The target is a DapH/DapD/GlmU-related protein from Porphyromonas, possibly one domain of it. The binder is a nanobody.

Target sequence: MKLLKIETEDGAVIEYRYKDVEQLKRLLPRSLRIKIGSDVELGNYVLIRENVKIGDGCIIGDDVEICSDVKIGNNVQIGAWCTIMDGVRIKDNAYLSPATDVTGE

Starting nanobody, numbered sequentially along the chain: QVQLVESGGGLVQAGDSLRLSCAASGRTSSIERMAWFRQAPGKEREFVAAIAWSGDDAYYADSVRGRFTISKDNAKNTVNLRMNSLKSEDTAIYYCAARPELTRPLRLSKEPRNYWGQGTQVTVSS

Predicted complex (target, then binder):
């Protein structure tokens, strides 16, 4: 069982425990506007905020935080402890080393 | 807001054990997770191990699983890394890191997401 945390705009934190990503995709409320592609791997303790898109084939490490309005392309690898700030766009095939903070600046 | 000081590094031989400590001070009540990272000369920073500040959940990089143990003492605001069966590839500067709870929104802010210590050198000779 892995844990995903969702933080809503009003600051509430919702925890989802799941066995696989396809089960998780069925549990997520559509109102959060979170889209997760095919063949995605998510680490444990990932945090996702609203309006996030993750493309196909991504590997997201443990304790990665993905803030609001982030768009992640296909086949991206994100190391553990990375933080992707609001509004960031990550291109296809990108690699982020562990503990990288990605800002829109 | 959070200061981290590592100790316990040194020169050891392959097969030896070593224990690193990291003392946290400042606004430690907002810490969500503590971790150890390491960086060898000319290489990218590598994740080693992490532990939740609340509860006992810990996880490790594959390269150290079974050899290293992360632990904490919340009363002393410390996190420790016990390193057994050290190998030459474990040679690196080891950094303690603290991740506070993520707060909304960090636009315009220059505050880092993670706080880092100064590092402590571990050298493993064969």
């Amino acid at each position: 069982m892995k844990l995903l945390k969702i933080e809503t705009e009003d600051g509430a934190v919702i925890e989802y425990r799941y066995k696989d990503v396809e089960q998780l995709k069925r549990l997520l409320p559509r109102s959060l506007r979170i889209k997760i592609g095919s063949d995605v791997e998510l680490g444990n303790y990932v945090l996702i905020r609203e309006n996030v898109k993750i493309g196909d084939g991504c590997i997201i490490g443990d304790d990665v935080e993905i803030c609001s309005d982030v768009k992640i392309g296909n086949n991206v690898q994100i190391g553990a402890w990375c933080t992707i700030m609001d509004g960031v766009r990550i291109k296809d095939n990108a690699y982020l080393s562990p503990a990288t903070d990605v800002t829109g600046e | 807001q959070v200061q981290l000081v590592e100790s316990g590094g040194g020169l050891v031989q392959a097969g030896d054990s070593l224990r690193l400590s990291c003392a946290a001070s400042g606004r430690t009540s907002s810490i969500e997770r503590m971790a150890w990272f390491r960086q060898a000369p000319g290489k990218e920073r590598e994740f080693v191990a992490a532990i939740a500040w609340s509860g006992d959940d810990a996880y490790y990089a594959d390269s150290v699983r079974g050899r290293f143990t992360i632990s904490k003492d919340n009363a002393k605001n410390t996190v420790n890394l016990r390193m057994n069966s050290l190998k030459s590839e474990d040679t690196a500067i080891y950094y303690c890191a603290a991740r506070p709870e993520l707060t909304r929104p960090l636009r315009l802010s220059k505050e880092p997401r993670n706080y880092w210590g100064q590092g402590t050198q571990v050298t493993v000779s064969s």

Every structure and every outcome below was computed from modelled complexes of the two proteins; nothing was measured.

## Candidate 1: p.Met34Leu/p.Arg99Ser

Both changes were made to the starting nanobody, the first working design. Predicted affinity fell, and the working design stayed as it was. Arg99, in CDR3, had bonded to the target's Glu65 through a salt bridge, hydrogen-bonded to the backbone of target Asp63 and Trp81, and packed against Trp81. Ser99 kept only the packing. Residue 34, in CDR1, made slight contact with Trp81 either way. The likelier cause is the loss of Arg99's charge and reach, though the two changes were not separated.

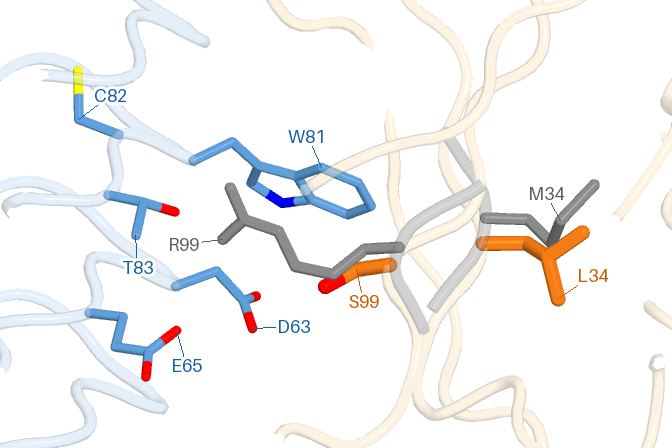
p.Arg99Ser and p.Met34Leu near target residues Asp63, Glu65, Trp81, Cys82 and Thr83, with old side chains gray, new ones orange and the target's residues blue. In every panel, a dashed line is a polar contact in that particular model; the text counts only contacts that most of the models share.

## Candidate 2: p.Ala35Pro/p.Arg99Pro

This pair was strongly disfavored by the calculation and was not adopted. Ala35, in CDR1, had rested against target Trp81, close to where Arg99 made its polar contacts. Neither proline could be placed reliably in the model, so the new contacts cannot be read. Proline does lack arginine's charge, which probably contributed, but the share of each change is unknown.

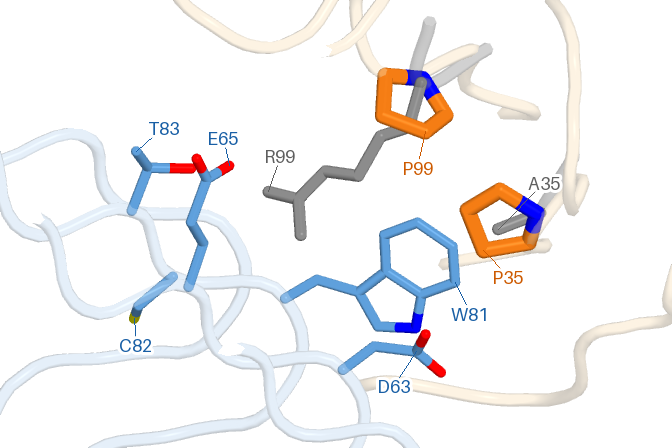
p.Arg99Pro and p.Ala35Pro near target residues Asp63, Glu65, Trp81, Cys82 and Thr83.

## Candidate 3: p.Arg99Gly/p.Leu102Arg

The modelled interface deteriorated sharply, leaving the working design unchanged. Gly99 kept no more than a light touch on target Trp81. Elsewhere in CDR3, Leu102 had packed against target Leu47; Arg102 instead formed a salt bridge with Glu65. The acidic partner was therefore still engaged, but from a different position. One inference is that a charge at 102 does not replace Arg99's wider set of contacts.

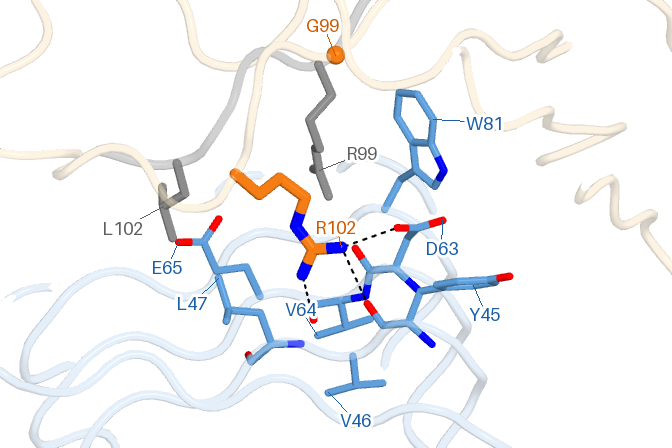
p.Leu102Arg and p.Arg99Gly near target residues Tyr45, Leu47, Asp63, Glu65 and Trp81.

## Candidate 4: p.Tyr59Leu

A single change in CDR2 was favored by the calculation, and Leu59 became part of the working design. Tyr59 had packed on target Tyr45 and Asp62 and hydrogen-bonded to Asp63 and Trp81. Leu59 gave up those hydrogen bonds and packed on Asn44, Tyr45 and Asp62. The binder's framework Glu44 also gained a hydrogen bond to target Tyr95, while some framework contacts with Pro98 and Ala99 disappeared. A compact, greasy side chain probably suits the surface beside Tyr45.

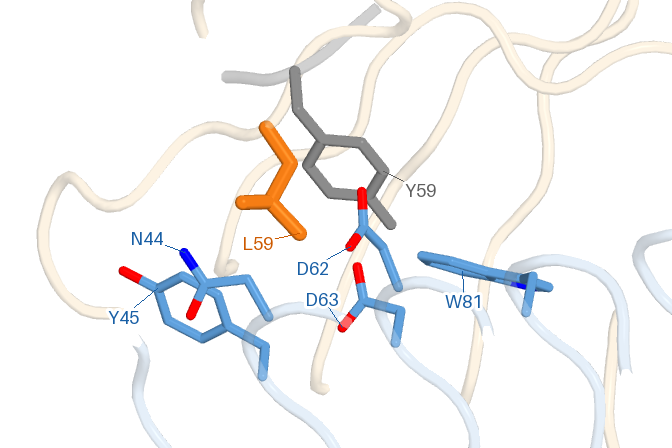
p.Tyr59Leu near target residues Asn44, Tyr45, Asp62, Asp63 and Trp81.

## Candidate 5: p.Arg33Trp/p.Asp57Val/p.Arg113Val/p.Asn114His

These four changes together were computed to be very unfavorable, so none was kept. In CDR1, Trp33 packed on target Tyr45, Asp63 and Trp81 but lost Arg33's salt bridge with Asp63. In CDR3, Val113 kept its packing on Thr83 and Asp101 but not the salt bridge with Glu65. Val57, in CDR2, lost a hydrogen bond to Tyr45, whereas His114 gained contacts with Trp81, Ala99 and Asp101. Removing two positive charges from an acidic surface is the plausible main cost.

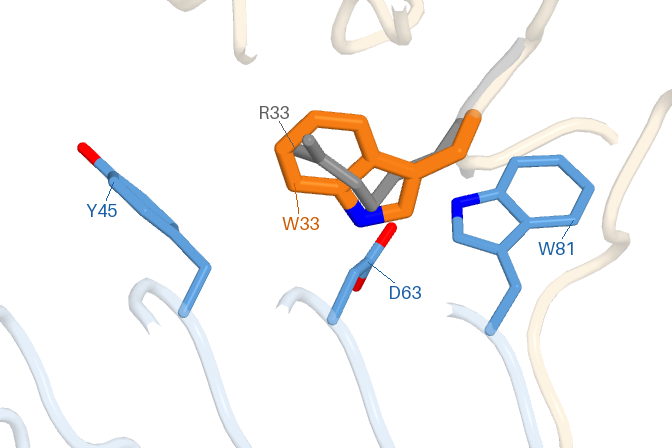
p.Arg33Trp near target residues Tyr45, Asp63 and Trp81.

## Candidate 6: p.Asp57Arg/p.Leu59Ile/p.Arg104Tyr/p.Arg113His

Predicted affinity fell by a wide margin, and the working design carried on without these changes. Arg57 preserved the contacts with target Tyr45, and Ile59 lost only the one with Asn44. In CDR3, Tyr104 replaced Arg104's salt bridge with Glu7 by packing on Glu9, Arg49 and Ser68 and a hydrogen bond to Ser68. His113 no longer paired with Glu65. The two lost salt bridges may matter most, but the bundle does not isolate them.

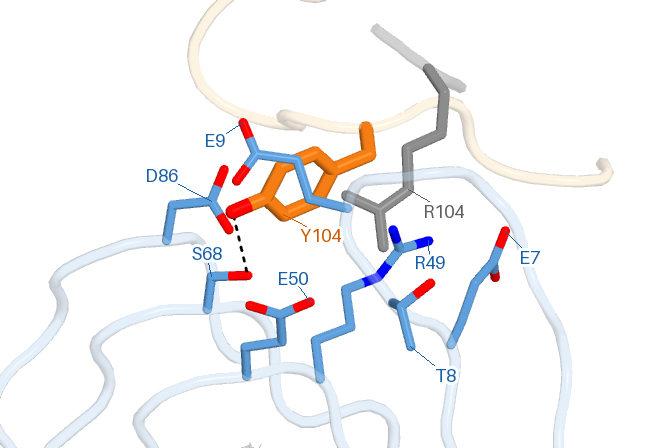
p.Arg104Tyr near target residues Glu7, Thr8, Glu9, Arg49 and Ser68.

## Candidate 7: p.Leu59Glu/p.Thr103Gly/p.Arg104Gln/p.Leu108Val

This combination was disfavored and set aside. Glu59 replaced Leu59's packing with a negative charge close to target Asp62 and Asp63. Gln104 had no steady contact where Arg104 had bonded to Glu7, Gly103 barely met the target, and residue 108 was free of it before and after. The nanobody also shifted its pose, so contacts are hard to compare one by one. Repulsion between like charges at position 59 is a reasonable suspect.

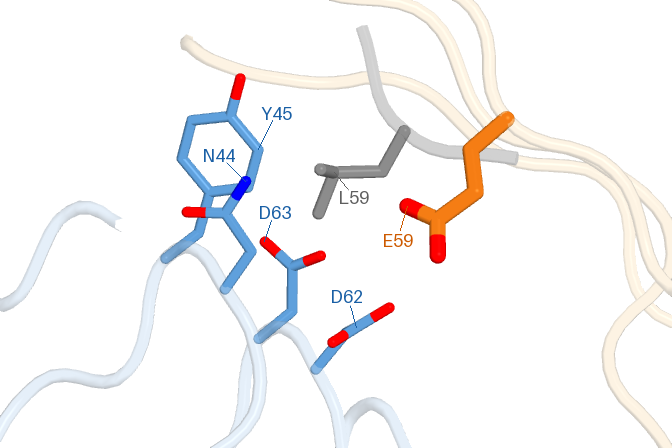
p.Leu59Glu near target residues Asn44, Tyr45, Asp62 and Asp63.

## Candidate 8: p.Ala50Phe/p.Leu59Ala/p.Arg99Lys/p.Leu102Met

The modelled interface was worse with these four changes, and the working design did not move. In CDR2, Phe50 exchanged packing on target Trp81 for packing on Tyr45 and Asp63, while Ala59 kept only Tyr45. In CDR3, Lys99 still reached the backbone of Trp81 but lost the salt bridge with Glu65. Met102 lost Leu102's packing on Arg49, Glu65 and Cys67. Positive charge alone, it seems, did not make lysine equal to arginine at 99, though the other changes cloud the comparison.

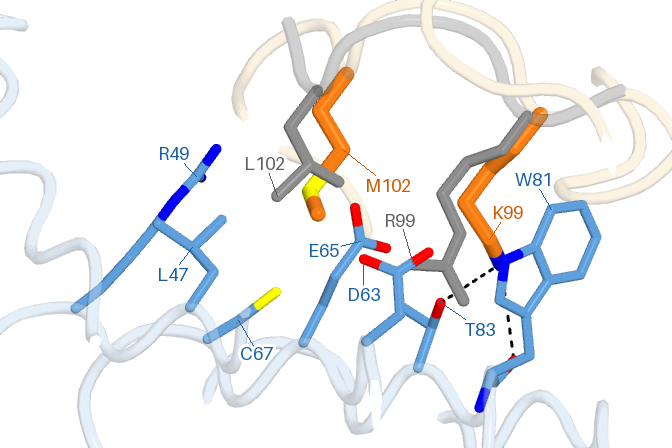
p.Arg99Lys and p.Leu102Met near target residues Arg49, Asp63, Glu65, Cys67, Trp81 and Thr83.

## Candidate 9: p.Ser109Val

Predicted affinity was about the same after this CDR3 change, which was not carried forward. Neither Ser109 nor Val109 had a steady contact with the target. A position that does not meet the target can reasonably be expected to tolerate such a swap.

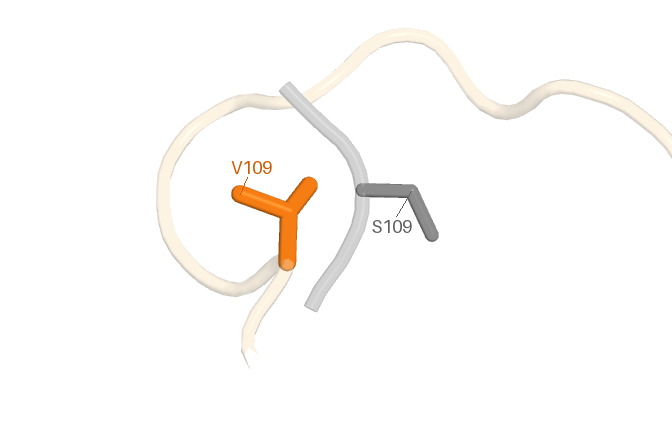
p.Ser109Val, with no target residue close enough to be drawn.

## Candidate 10: p.Ala35Tyr/p.Leu59Trp

Both changes introduced large aromatic side chains, and the calculation strongly disfavored the pair. The working design was retained. Ala35 had packed on target Trp81, and Leu59 on Asn44, Tyr45 and Asp62, but neither replacement had a trustworthy position in the model. Added bulk may be the problem; the contacts cannot confirm it.

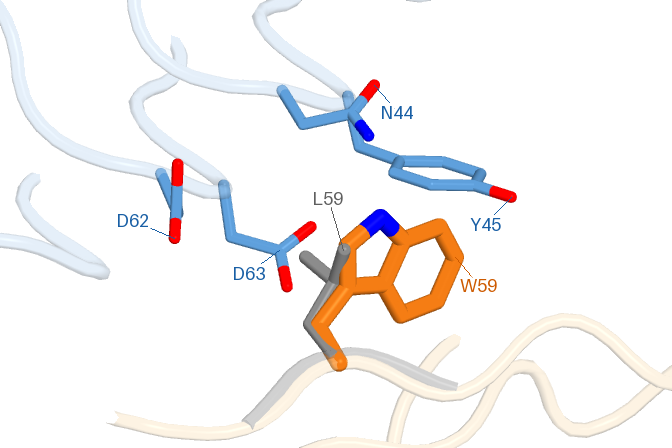
p.Leu59Trp, laid onto the earlier design's pose, near target residues Asn44, Tyr45, Asp62 and Asp63.

## Candidate 11: p.Met34Ser/p.Arg113Asn

This pair was computed to be far less favorable, and neither change was adopted. Arg113 had held target Glu65 in a salt bridge and packed on Thr83 and Asp101. Asn113 made only faint contact with Thr83, Met85 and Asp101. Residue 34 grazed Trp81 in both versions. Asparagine is neutral and shorter, so the lost charge pair is the likelier explanation.

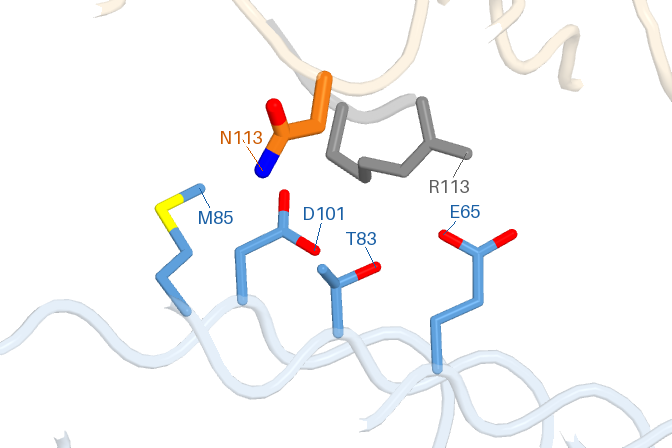
p.Arg113Asn near target residues Glu65, Thr83, Met85 and Asp101.

## Candidate 12: p.Asp57Asn/p.Asn114Glu

Predicted affinity declined, and the working design remained in place. Asn57 kept both the hydrogen bond to target Tyr45 and the packing on it. At the end of CDR3, Asn114's hydrogen bond to Trp81 gave way to packing by Glu114, whose negative charge lay close to target Asp101. That like-charge approach probably hurt, although the two changes came together.

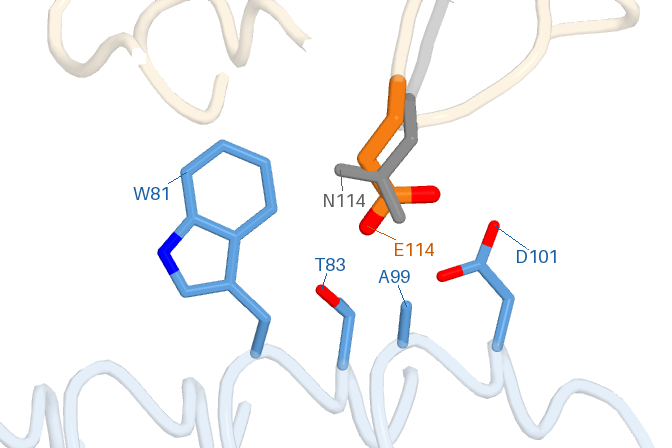
p.Asn114Glu near target residues Trp81, Thr83, Ala99 and Asp101.

## Candidate 13: p.Ala58Pro/p.Thr103Pro/p.Leu106Tyr/p.Ser109Val

The modelled interface improved, and all four changes entered the working design. Pro103 made a hydrogen bond from its own backbone to target Arg49, where Thr103 had scarcely made contact. Tyr106 packed on Met85, which Leu106 had not reached. Residues 58 and 109 stayed clear of the target, and Arg104 lost two hydrogen bonds to its backbone. Because p.Ser109Val had made little difference alone, the gain probably came from the other changes, but which one is unresolved.

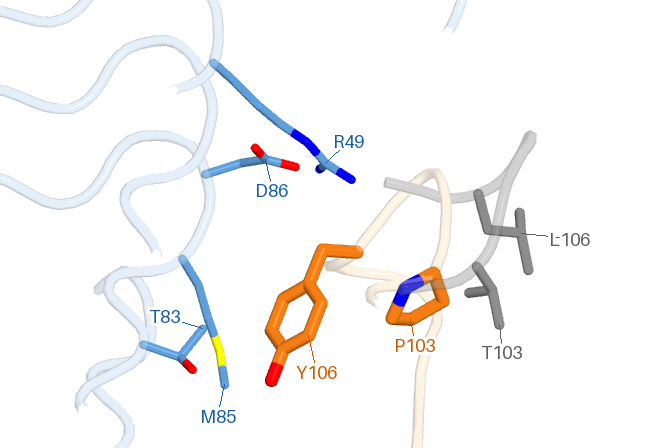
p.Leu106Tyr and p.Thr103Pro, with the old binder laid onto the new pose, near target residues Arg49, Thr83, Met85 and Asp86.

## Candidate 14: p.Pro112Arg

This CDR3 change was computed to be unfavorable, so Pro112 stayed. Pro112 had no steady target contact, while Arg112 gained a salt bridge with target Glu65 and packed on Met85. Against that, Phe47 lost packing on Trp81, and Leu102 lost it on Arg49 and Glu65. The contacts do not clearly explain the decline; a new salt bridge was evidently not enough.

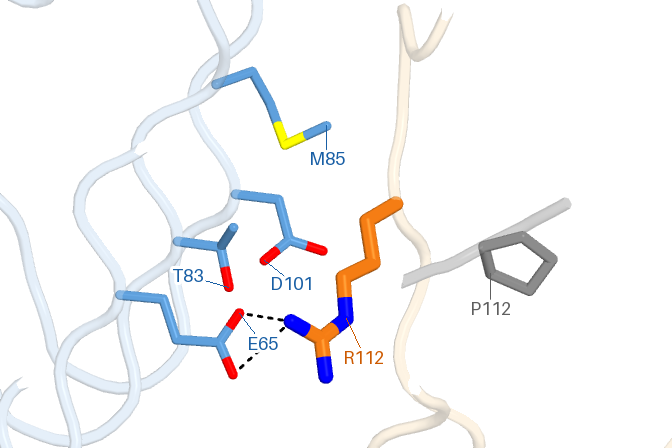
p.Pro112Arg, with the old binder laid onto the new pose, near target residues Glu65, Thr83, Met85 and Asp101.

## Candidate 15: p.Arg33Asp/p.Leu59Val/p.Tyr106Gln/p.Arg107Ile

With these changes predicted affinity fell, and the working design was kept. Asp33 replaced Arg33's salt bridge with target Asp63 by a like charge nearby. Val59 lost contact with Asn44 but kept Tyr45 and Asp62. Gln106 packed on Cys67, Met85 and Asp86, so that position did not lose contact, and Ile107 lost only a faint one. The reversed charge at 33 is the most plausible cost.

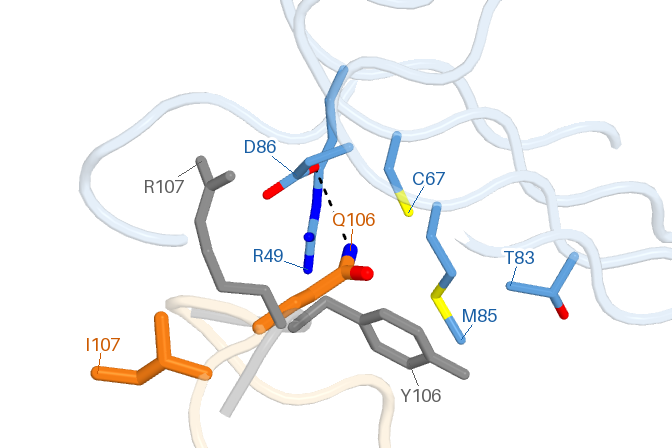
p.Tyr106Gln and p.Arg107Ile near target residues Arg49, Cys67, Thr83, Met85 and Asp86.

## Candidate 16: p.Asp57Phe/p.Asn114Thr

The calculation favored this pair, and both changes joined the working design. Asp57 had packed only on target Tyr45; Phe57 spread over Leu3, Asn44 and Tyr45. Thr114 exchanged Asn114's packing on Trp81 for a hydrogen bond to it. Phe57's larger hydrophobic contact is an attractive explanation, but Thr114 may have contributed too.

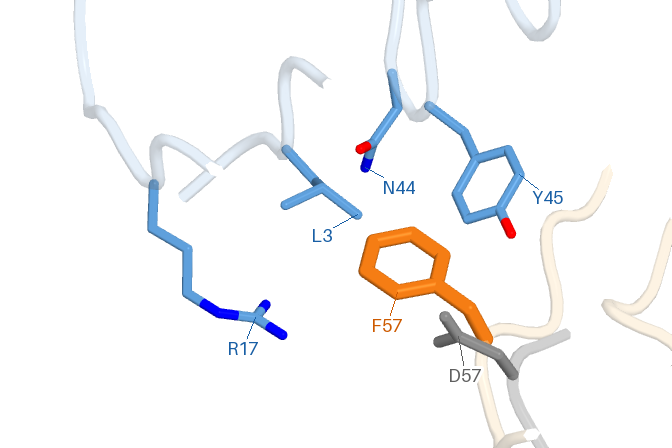
p.Asp57Phe near target residues Leu3, Arg17, Asn44 and Tyr45.

## Candidate 17: p.Pro103Lys

Little changed in predicted affinity, and Pro103 was retained. Lys103 lost the backbone hydrogen bond to target Arg49 and touched it only lightly. Neighboring Leu102, however, gained a backbone hydrogen bond to the same residue and packed on Glu65. These shifts may have offset each other.

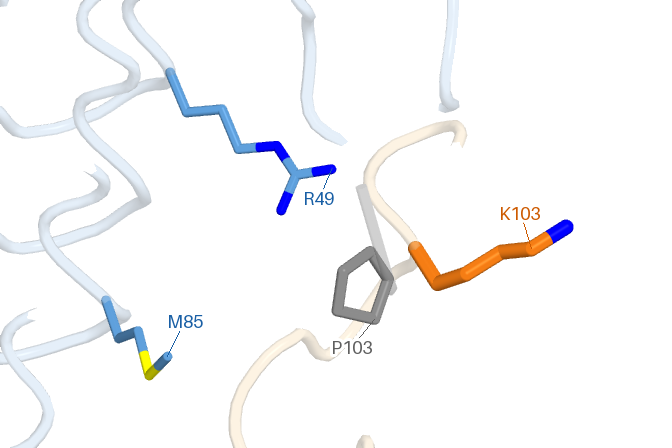
p.Pro103Lys near target residues Arg49 and Met85.

## The final design

The working design after candidate 16 was the overall best, with predicted affinity far above that of the starting nanobody. It carries p.Asp57Phe/p.Ala58Pro/p.Tyr59Leu/p.Thr103Pro/p.Leu106Tyr/p.Ser109Val/p.Asn114Thr.

Final nanobody sequence: QVQLVESGGGLVQAGDSLRLSCAASGRTSSIERMAWFRQAPGKEREFVAAIAWSGDFPLYADSVRGRFTISKDNAKNTVNLRMNSLKSEDTAIYYCAARPELPRPYRLVKEPRTYWGQGTQVTVSS

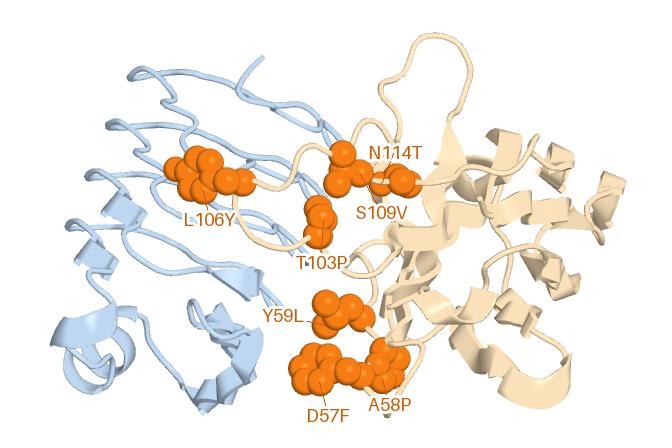
The whole final complex, with the target pale blue, the binder pale orange and the side chains that differ from the start shown as orange spheres.

## What this target wants from a binder

The predictions favor arginine at binder positions 33, 99 and 113, facing the target's acidic Asp63 and Glu65. Every replacement tried at these positions came in a disfavored candidate, including lysine at 99, though always alongside other changes. Arg104, near target Glu7, follows the same pattern with less certainty.

Around target Tyr45, the predictions favor hydrophobic side chains in CDR2. Leucine at 59 has the clearest support, having beaten tyrosine as a single change. Phenylalanine at 57 arrived with Thr114, so its own value is less sure. Small Ala35 suits the contact with target Trp81; proline and tyrosine there both appeared in strongly disfavored pairs.

In CDR3, Tyr106 reaches target Asp69 and Asp86 in the final model, but its benefit was never isolated. Position 103 accepted proline or lysine about equally, and 109 accepted serine or valine.

What the predictions advise against is acidic side chains near target Asp62, Asp63 or Asp101, as at binder positions 59, 33 and 114. They also caution against counting on an extra salt bridge: arginine at 102 or 112 reached Glu65, yet neither candidate was favored.